The target was a DNA glycosylase/AP lyase H2TH DNA-binding domain-containing protein from Actinomycetota.

Target sequence: MDQARLAGVGNLIADEALWKAGLDPRRPASSLTTAETRRLHRHLRAVVSDLLERGGSHLGDLLAARVPGGRCPRDGEPLARDQVGGRTTWWCPRHQR

Starting nanobody, numbered sequentially along the chain: EVQLVESGGGQVETGGSLRLSCQASGSLSSLWFVAWFRQRPGKEREFVATIFIPDGVTTYGSSVKGRFTISRDNAKSTVYLQMNSLKPEDTAVYYCYALSVRGQSWGQGTQVTVSS

The two are predicted to dock like this:
């Protein structure tokens, strides 16, 4: 149970931060430009900080849409779903590149 | 998937120091960040420290700031948590965590016990 809760945190962090940064989750970190890296870092810091303050108020932007048939809250685009790095990953194929 | 192996846990007296190590199975440069979390007895997991790999920026939980230092050695693919001025409330299982495009990884956890 404790391990399952810990495992779920990473998926939420990754999906939310990449969605906010507009980055395709299939891109390796080495392919990011300096500007993209700074943008991802800013969003990762914000998502992790929100989670650690236990309010979690910003984690819900994508969270509720991560279901079969879910759509991007920003664009209305059907969310893509696939295994990326051994985890189920959800992303918006319209604005995440 | 990156595998993480923690070491350095143990028992220490109040005011003592320990250094935890987290060795990754691959290069740290492939990771977005590495963090330490801990779970104190009867409590939910809590953040301890983070190092963001692309820019080296570190962040600390308020209860450990000024006492703990996260650092890395890229050549050894290892992240460290130097814990100084330890208190009984630092007693916990400490977990190493890494996130990258390939997903997340957790270490097995290492016990730190601070006796009064």
């Amino acid at each position: 149970m404790d391990q399952a809760r810990l495992a779920g945190v990473g998926n939420l962090i990754a999906d939310e931060a990449l969605w906010k940064a507009g980055l395709d989750p299939r891109r390796p970190a080495s392919s990011l430009t300096t500007a993209e890296t700074r943008r991802l870092h800013r969003h990762l810091r914000a998502v992790v900080s929100d989670l650690l303050e236990r309010g979690g108020s910003h984690l819900g932007d994508l969270l509720a849409a991560r279901v079969p048939g879910g759509r991007c809250p920003r664009d209305g685009e059907p969310l893509a779903r696939d295994q990326v790095g051994g985890r189920t990953t959800w992303w918006c194929p319209r604005h995440q590149r | 998937e990156v595998q993480l192996v923690e070491s350095g846990g143990g028992q220490v007296e109040t005011g003592g120091s320990l250094r935890l190590s987290c060795q990754a199975s691959g290069s740290l440069s492939s990771l977005w960040f590495v963090a330490w979390f801990r779970q104190r007895p009867g409590k939910e997991r809590e953040f301890v420290a983070t190092i963001f790999i692309p820019d080296g920026v570190t962040t600390y939980g308020s209860s450990v700031k000024g006492r703990f230092t996260i650092s890395r050695d890229n050549a050894k693919s290892t992240v460290y948590l130097q814990m100084n001025s330890l208190k009984p409330e630092d007693t916990a299982v400490y977990y190493c965590y890494a996130l990258s495009v390939r997903g997340q990884s957790w270490g097995q956890g290492t016990q730190v016990t601070v006796s009064s």

All structures and effects on binding described here came from a prediction model, and none was measured at the bench.

The first mutant had histidine in place of Thr59, a CDR2 residue that only grazed the target's Arg45. Predicted affinity was essentially unchanged, and the starting design remained the reference. The histidine brushed the target's Ser49 and Leu52, probably too lightly to matter, and the binder's Leu99 picked up a contact with the target's Gly10.

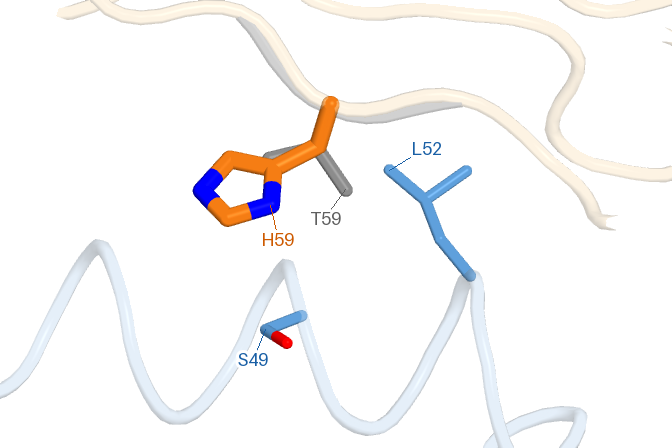
Histidine in place of Thr59 near the target's Ser49 and Leu52, with the old binder laid onto the new pose (old side chain gray, new one orange, target residues blue). Dashes in these pictures mark polar contacts in a single prediction; the text counts only contacts that most of the models share.

The next mutant had glutamine in place of Phe52, whose CDR2 ring lay against His41, Leu44 and Arg45 on a target helix. It was inferior by the score and was dropped. No reliable pose emerged, but a flexible, polar amide would likely be a poor substitute for a broad ring covering leucine and the flanks of its neighbours.

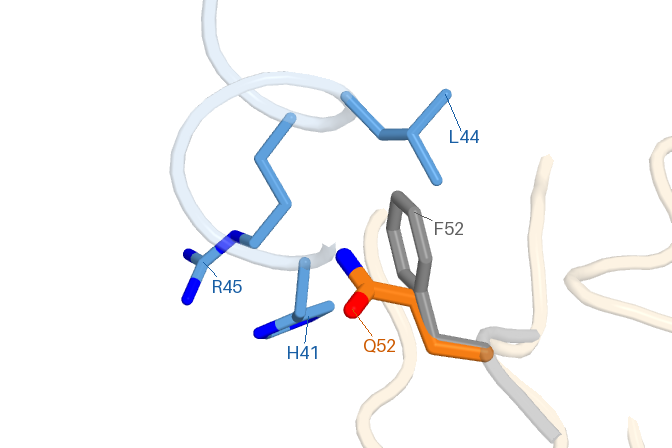
Glutamine in place of Phe52, laid onto the earlier pose, with the target's His41, Leu44 and Arg45.

Tyrosine was tried in place of Phe33, which reached from CDR1 to the target's Ile13 and Leu44. By the model, this mutant was less likely to bind, and it was set aside. It could not be placed with confidence. The added hydroxyl may have found neither room nor a hydrogen-bond partner among these nonpolar side chains.

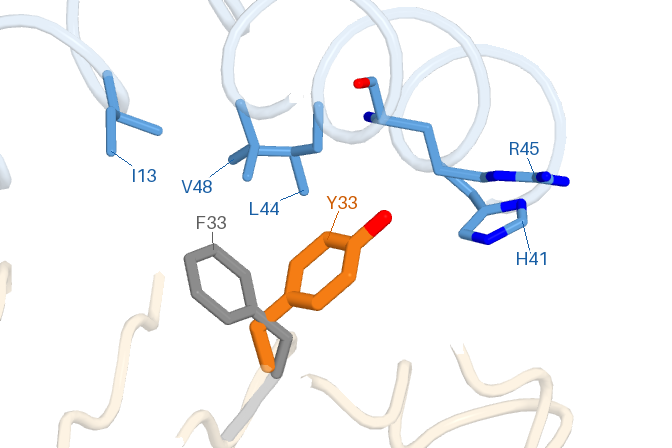
Tyrosine in place of Phe33, laid onto the earlier pose, with the target's Ile13, His41, Leu44, Arg45 and Val48.

One mutant combined isoleucine in place of Phe33, tyrosine in place of Phe52 and isoleucine in place of Leu99. The phenylalanines had covered the target's Ile13, His41, Leu44 and Arg45, while Leu99 in CDR3 touched its Ala14. Predicted affinity decreased, so none was kept. With the pose uncertain, no single mutation could be blamed, though together they suggested that this surface needed particular shapes as well as hydrophobicity.

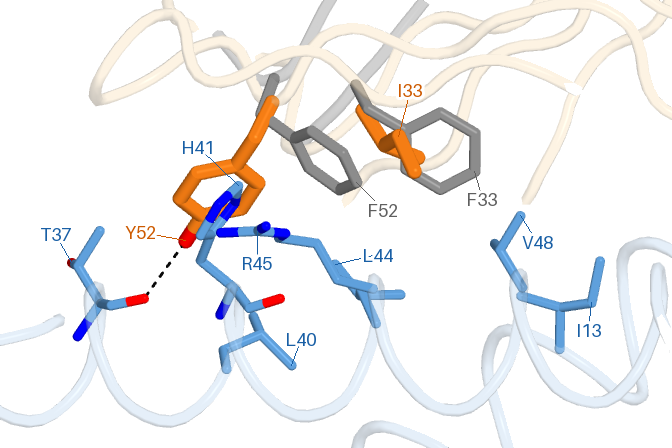
Tyrosine in place of Phe52 and isoleucine in place of Phe33, with the target's Ile13, Thr37, Leu40, His41, Leu44, Arg45 and Val48.

Glutamate went in place of Tyr97, a CDR3 residue resting on the target's Gly10. The mutant was inferior by the score and was discarded. The model found no dependable pose. Glycine lets a flat ring lie close to the helix backbone, and a carboxylate there would probably pay to shed its water while covering little surface.

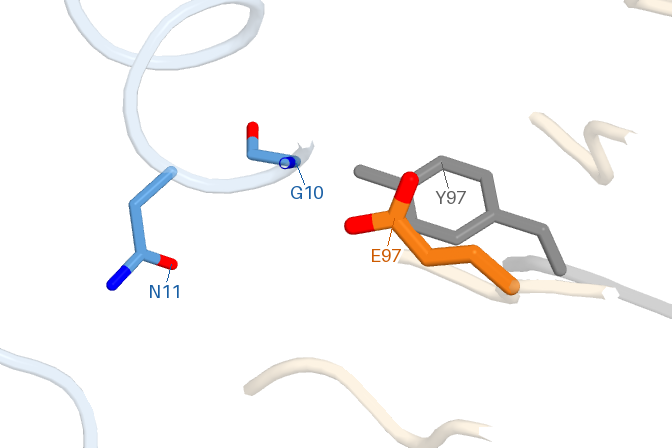
Glutamate in place of Tyr97, with the target's Gly10 and Asn11.

Phenylalanine was then put in place of Tyr97, the same ring over the target's Gly10. Predicted affinity increased, and this mutant became the reference. The pose shifted and Phe97 settled on the target's Val9. The binder's Asp55 gained a salt bridge to the target's Arg45, Pro54 met its His41, and Leu99 moved from its Ala14 to Gly10. Contacts from the binder's Trp32 to the target's Leu18 and from Val57 to His41 were lost. Removing the hydroxyl while keeping the ring plausibly allowed a better seat on a nonpolar spot.

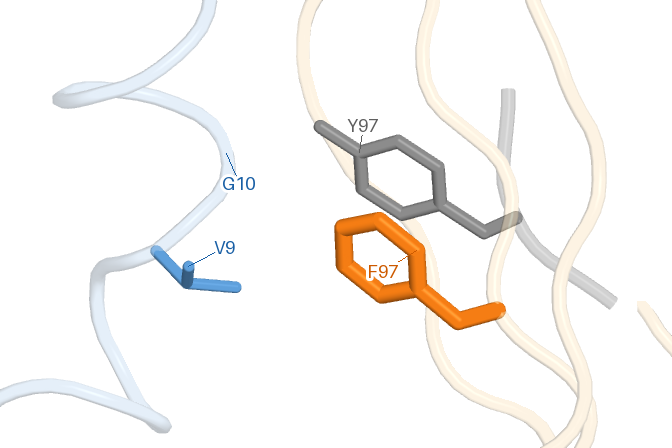
Phenylalanine in place of Tyr97, with the target's Val9 and Gly10.

The following mutant carried leucine in place of Pro54, which sat in CDR2 against the target's His41. It proved superior by the score and took over as the reference. Leucine touched the target's Thr37 as well as His41, and the neighbouring Asp55 of the binder now lay against His41 and hydrogen-bonded to it. Longer reach and a less constrained backbone may both have helped the loop fit the helix.

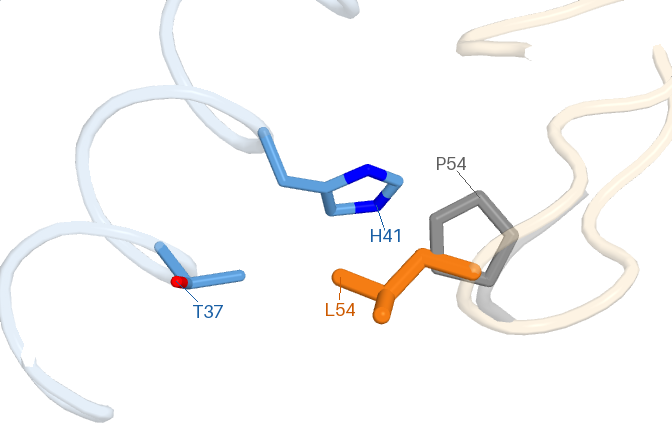
Leucine in place of Pro54, with the target's Thr37 and His41.

Next came phenylalanine in place of Thr50, lysine in place of Thr59 and tyrosine in place of Gln104. In CDR2, Thr50 had skimmed the target's Val48 and Thr59 had no lasting contact. Gln104 in CDR3 had rested on the target's Gly10 and hydrogen-bonded to the backbone of Ala7 and Gly10. Predicted affinity decreased sharply, and the reference stood.

In a shifted pose, Phe50 met the target's Val48, Lys59 its Leu52, and Tyr104 its Gly10, Asn11 and Arg87, with a hydrogen bond to Asn11. However, the glutamine's backbone bonds were gone, Asp55 left the target's His41, and Phe97 slid from its Val9 to Gly10. The bulkier side chains seemed to have gained contacts at the expense of better ones, though their separate effects were unknown.

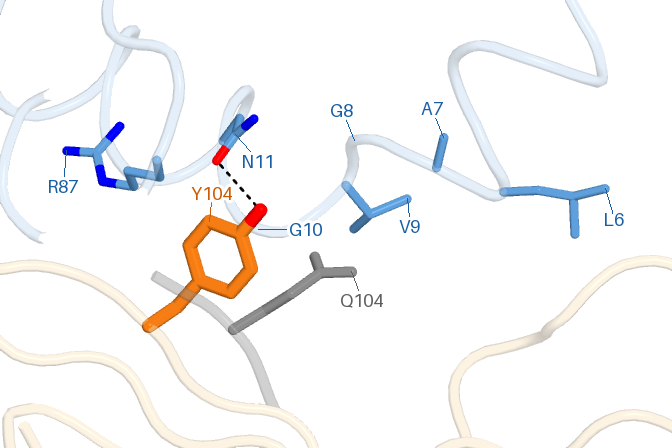
Tyrosine in place of Gln104, with the target's Leu6, Ala7, Gly8, Val9, Gly10, Asn11 and Arg87.

Another mutant had tyrosine in place of Phe33, asparagine in place of Asp55 and methionine in place of Phe97. In the reference these touched, respectively, the target's Ile13 and Val48, its His41 through a hydrogen bond, and its Val9. The model judged it much less likely to bind, and it was rejected. No trustworthy pose was obtained. Tyr33 had already been unfavorable alone, and losing a charge and a ring may have added to the cost.

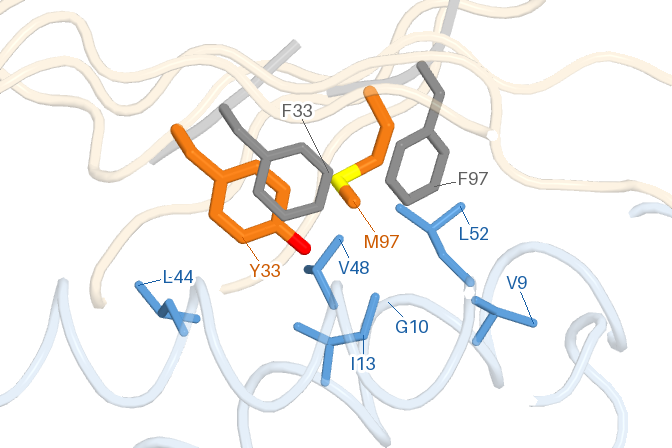
Tyrosine in place of Phe33 and methionine in place of Phe97, with the target's Val9, Gly10, Ile13, Leu44, Val48 and Leu52.

Proline in place of Phe33, isoleucine in place of Thr59 and leucine in place of Phe97 were tried together. The rings had lain on the target's Ile13, Val48 and Val9, while Thr59 made no steady contact. By the score the mutant was far inferior, and it went no further. Its pose was unresolved. Removing both rings probably left nonpolar surface uncovered, and proline could also have distorted CDR1.

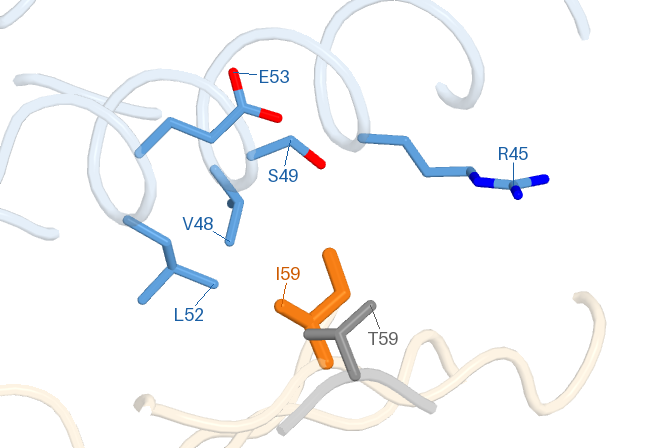
Isoleucine in place of Thr59, with the target's Arg45, Val48, Ser49, Leu52 and Glu53.

Tyrosine was introduced in place of Trp32, the CDR1 residue spanning the target's Ala14, Leu18, Leu40 and Leu44. Predicted affinity decreased, and tryptophan was retained. Tyrosine still reached Leu40 and Leu44 but missed Ala14 and Leu18, suggesting that the wider indole was needed to bridge this hydrophobic patch.

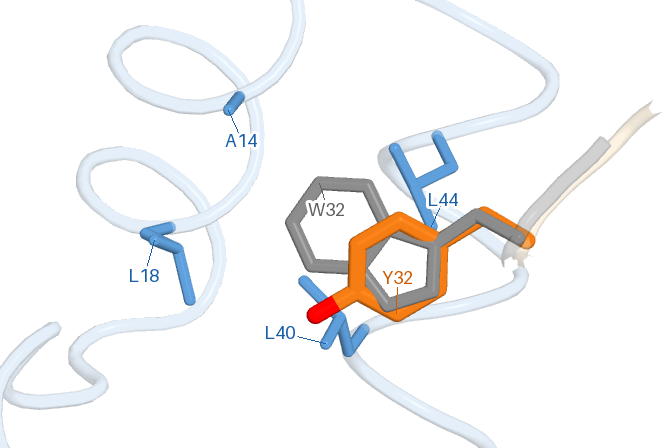
Tyrosine in place of Trp32, with the target's Ala14, Leu18, Leu40 and Leu44.

A further mutant had phenylalanine in place of Leu99, which lay against the target's Gly10 and Ile13. It was far less likely to bind, by the model, and was not kept. The ring touched the target's Ala14 and Leu44 instead. Some contacts appeared elsewhere, including the binder's Phe47 on the target's Ile13, but Phe52 and Asp55 stopped packing against the target's His41 and Phe97 left its Val9. The ring apparently could not fit leucine's niche without unsettling the surrounding interface.

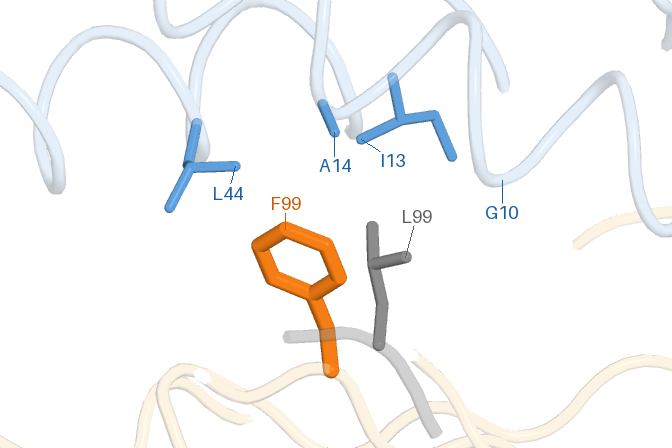
Phenylalanine in place of Leu99, with the target's Gly10, Ile13, Ala14 and Leu44.

The next combination was threonine in place of Phe33, glutamine in place of Val57 and tyrosine in place of Val101. Phe33 had covered the target's Ile13 and Val48, Val57 in CDR2 had leaned on its Arg45, and the backbone of Val101 in CDR3 had hydrogen-bonded to its Arg87. A large decrease in predicted affinity left the reference in place.

Gln57 added a hydrogen bond to the target's Arg45. Tyr101 kept the Arg87 bond, touched the target's Val84 and bonded to the backbone of its Pro25. Thr33, though, had no stable contact, and the binder lost its links from Trp32 to Leu40, from its own Arg45 to Leu6 and from Asp55 to His41, the last a hydrogen bond. New polar bonds seemed unable to repay the lost hydrophobic packing, although no mutation was isolated.

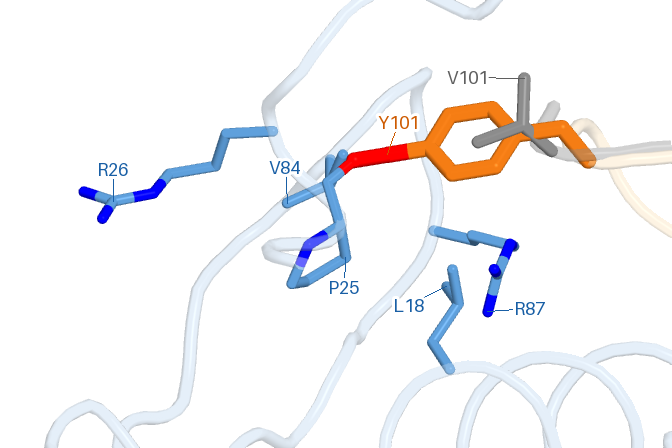
Tyrosine in place of Val101, with the target's Leu18, Pro25, Arg26, Val84 and Arg87.

Arginine in place of Ser30, isoleucine in place of Val57 and glycine in place of Ser100 made up another mutant. Val57 had leaned on the target's Arg45, while the serines, in CDR1 and CDR3, had no consistent partner. Predicted affinity increased, and all three mutations entered the reference. Ile57 stayed on Arg45, Arg30 and Gly100 made no steady contact, and the binder's Phe33 extended to the target's Leu52. The contacts did little to explain the gain or show which mutation supplied it.

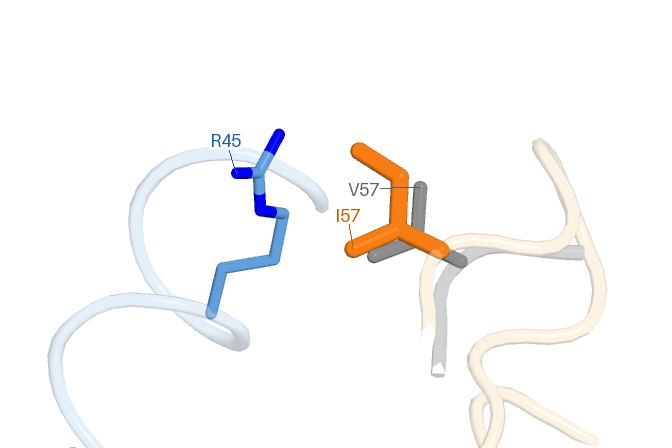
Isoleucine in place of Val57, with the target's Arg45.

CDR2 then received proline in place of Leu54, glutamate in place of Asp55 and valine in place of Ile57. Leu54 had touched the target's His41, Asp55 had hydrogen-bonded to it and formed a salt bridge with the target's Arg45, and Ile57 had rested on that arginine. The mutant was inferior by the score, so the reference held. Pro54 still touched His41, but Glu55 kept only the salt bridge, Val57 lost steady contact, and the binder's Phe52 came off the target's His41 and Leu44. The loop appeared to have loosened, consistent with the earlier preference for leucine over proline, though the other mutations may have contributed.

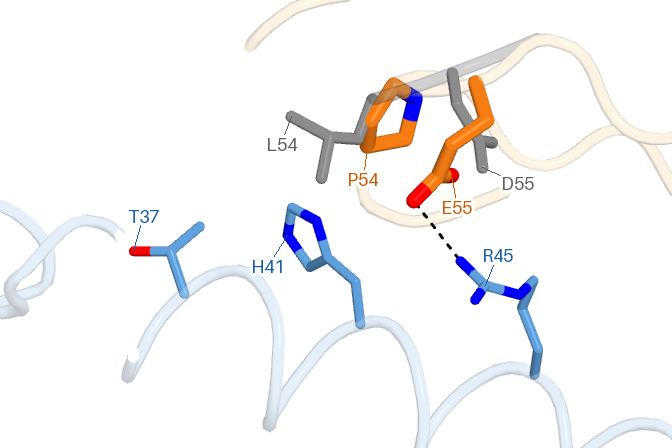
Glutamate in place of Asp55 and proline in place of Leu54, with the target's Thr37, His41 and Arg45.

Asparagine was tested in place of Leu99, still seated on the target's Gly10 and Ile13. Predicted affinity decreased steeply, and the mutation was dropped. No convincing pose was found. Asparagine branches much as leucine does, but its polar amide probably suited this nonpolar niche poorly.

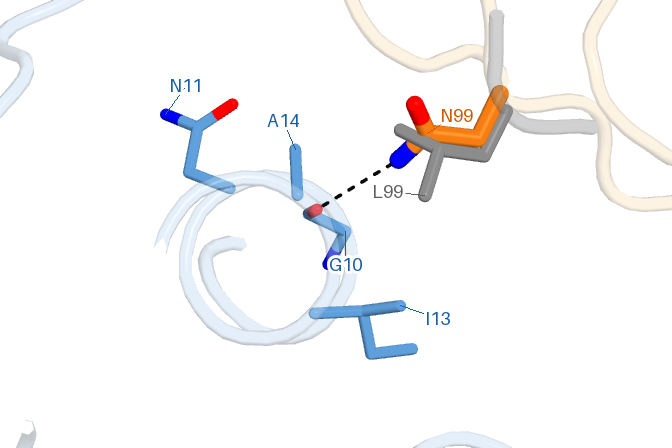
Asparagine in place of Leu99, with the target's Gly10, Asn11, Ile13 and Ala14.

Proline went in place of Val101, which by now only brushed the target's Ala29. By the model, the mutant was about as likely to bind as the reference, which was kept. Pro101 settled against Ala29 and the binder's Thr50 against the target's Val48, while Phe33 and Phe37 left the target's Leu52 and Phe47 left its Glu53. Gains and losses may simply have cancelled.

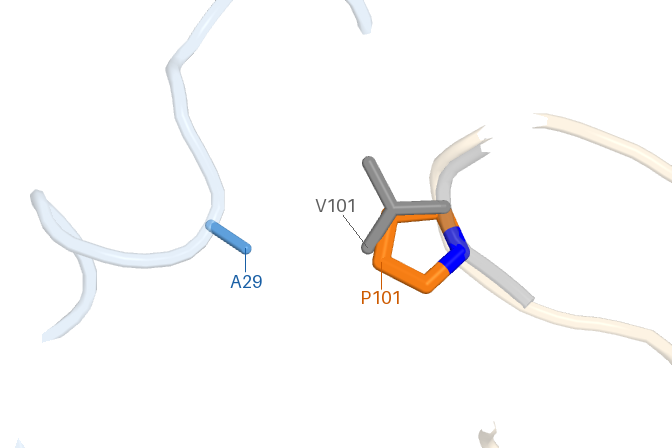
Proline in place of Val101, with the target's Ala29.

Isoleucine was tried alone in place of Leu99, the binder's contact with the target's Gly10 and Ile13. It was far inferior by the score and was not adopted. The pose was too uncertain to read. Isoleucine matches leucine in size and hydrophobicity but branches nearer the backbone, so this result, with those for phenylalanine and asparagine, suggested a need for leucine's shape as well as its nonpolar character.

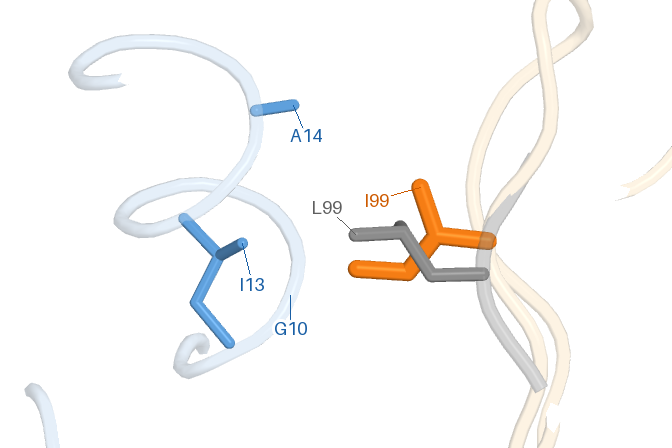
Isoleucine in place of Leu99, with the target's Gly10, Ile13 and Ala14.

The best design overall carried arginine in place of Ser30, leucine in place of Pro54, isoleucine in place of Val57, phenylalanine in place of Tyr97 and glycine in place of Ser100. It was far superior to the start by the score, and its modelled interface was moderately confident.

Final sequence: EVQLVESGGGQVETGGSLRLSCQASGSLSRLWFVAWFRQRPGKEREFVATIFILDGITTYGSSVKGRFTISRDNAKSTVYLQMNSLKPEDTAVYYCFALGVRGQSWGQGTQVTVSS

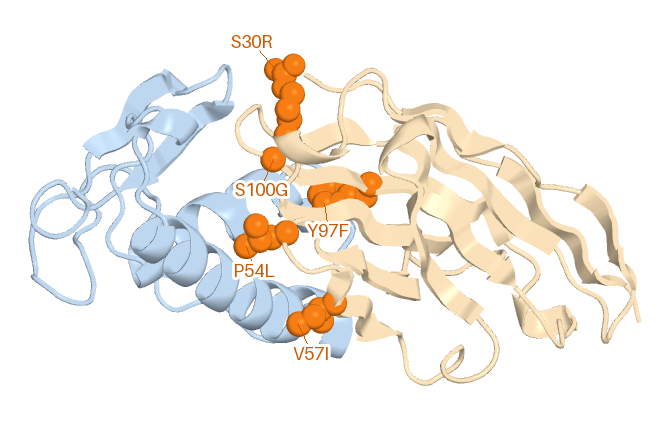
The final complex, with the target pale blue, the binder pale orange and the side chains that differ from the start as orange spheres.

The predictions favored a binder that covered this target's nonpolar helical surface with closely fitted side chains. That meant a broad indole at binder position 32 over the target's Ala14, Leu40 and Leu44, and phenylalanines at 33, over Ile13, Val48 and Leu52, and at 52, over His41, Leu44, Arg45 and Val48. In CDR3, the model preferred phenylalanine at 97 on the target's Val9 and leucine at 99 on its Gly10 and Ile13. The framework also took part, with Trp106 on the target's Leu6 and Phe37 and Phe47 on its Leu52, though these were never varied.

Around the target's His41 and Arg45, the favored arrangement was leucine at binder position 54, aspartate at 55 making both a hydrogen bond and a salt bridge, and isoleucine at 57. Gln104 supplied hydrogen bonds to the target's backbone. Support for these last three choices came only from combined mutations. Positions 59 and 101 each tolerated a substitution without benefit. The predictions argued against hydroxyls at 33 or 97, polar or charged replacements at 52, 97 or 99, a smaller ring at 32, any tested change of shape at 99, and extra contacts gained at the cost of the central packing.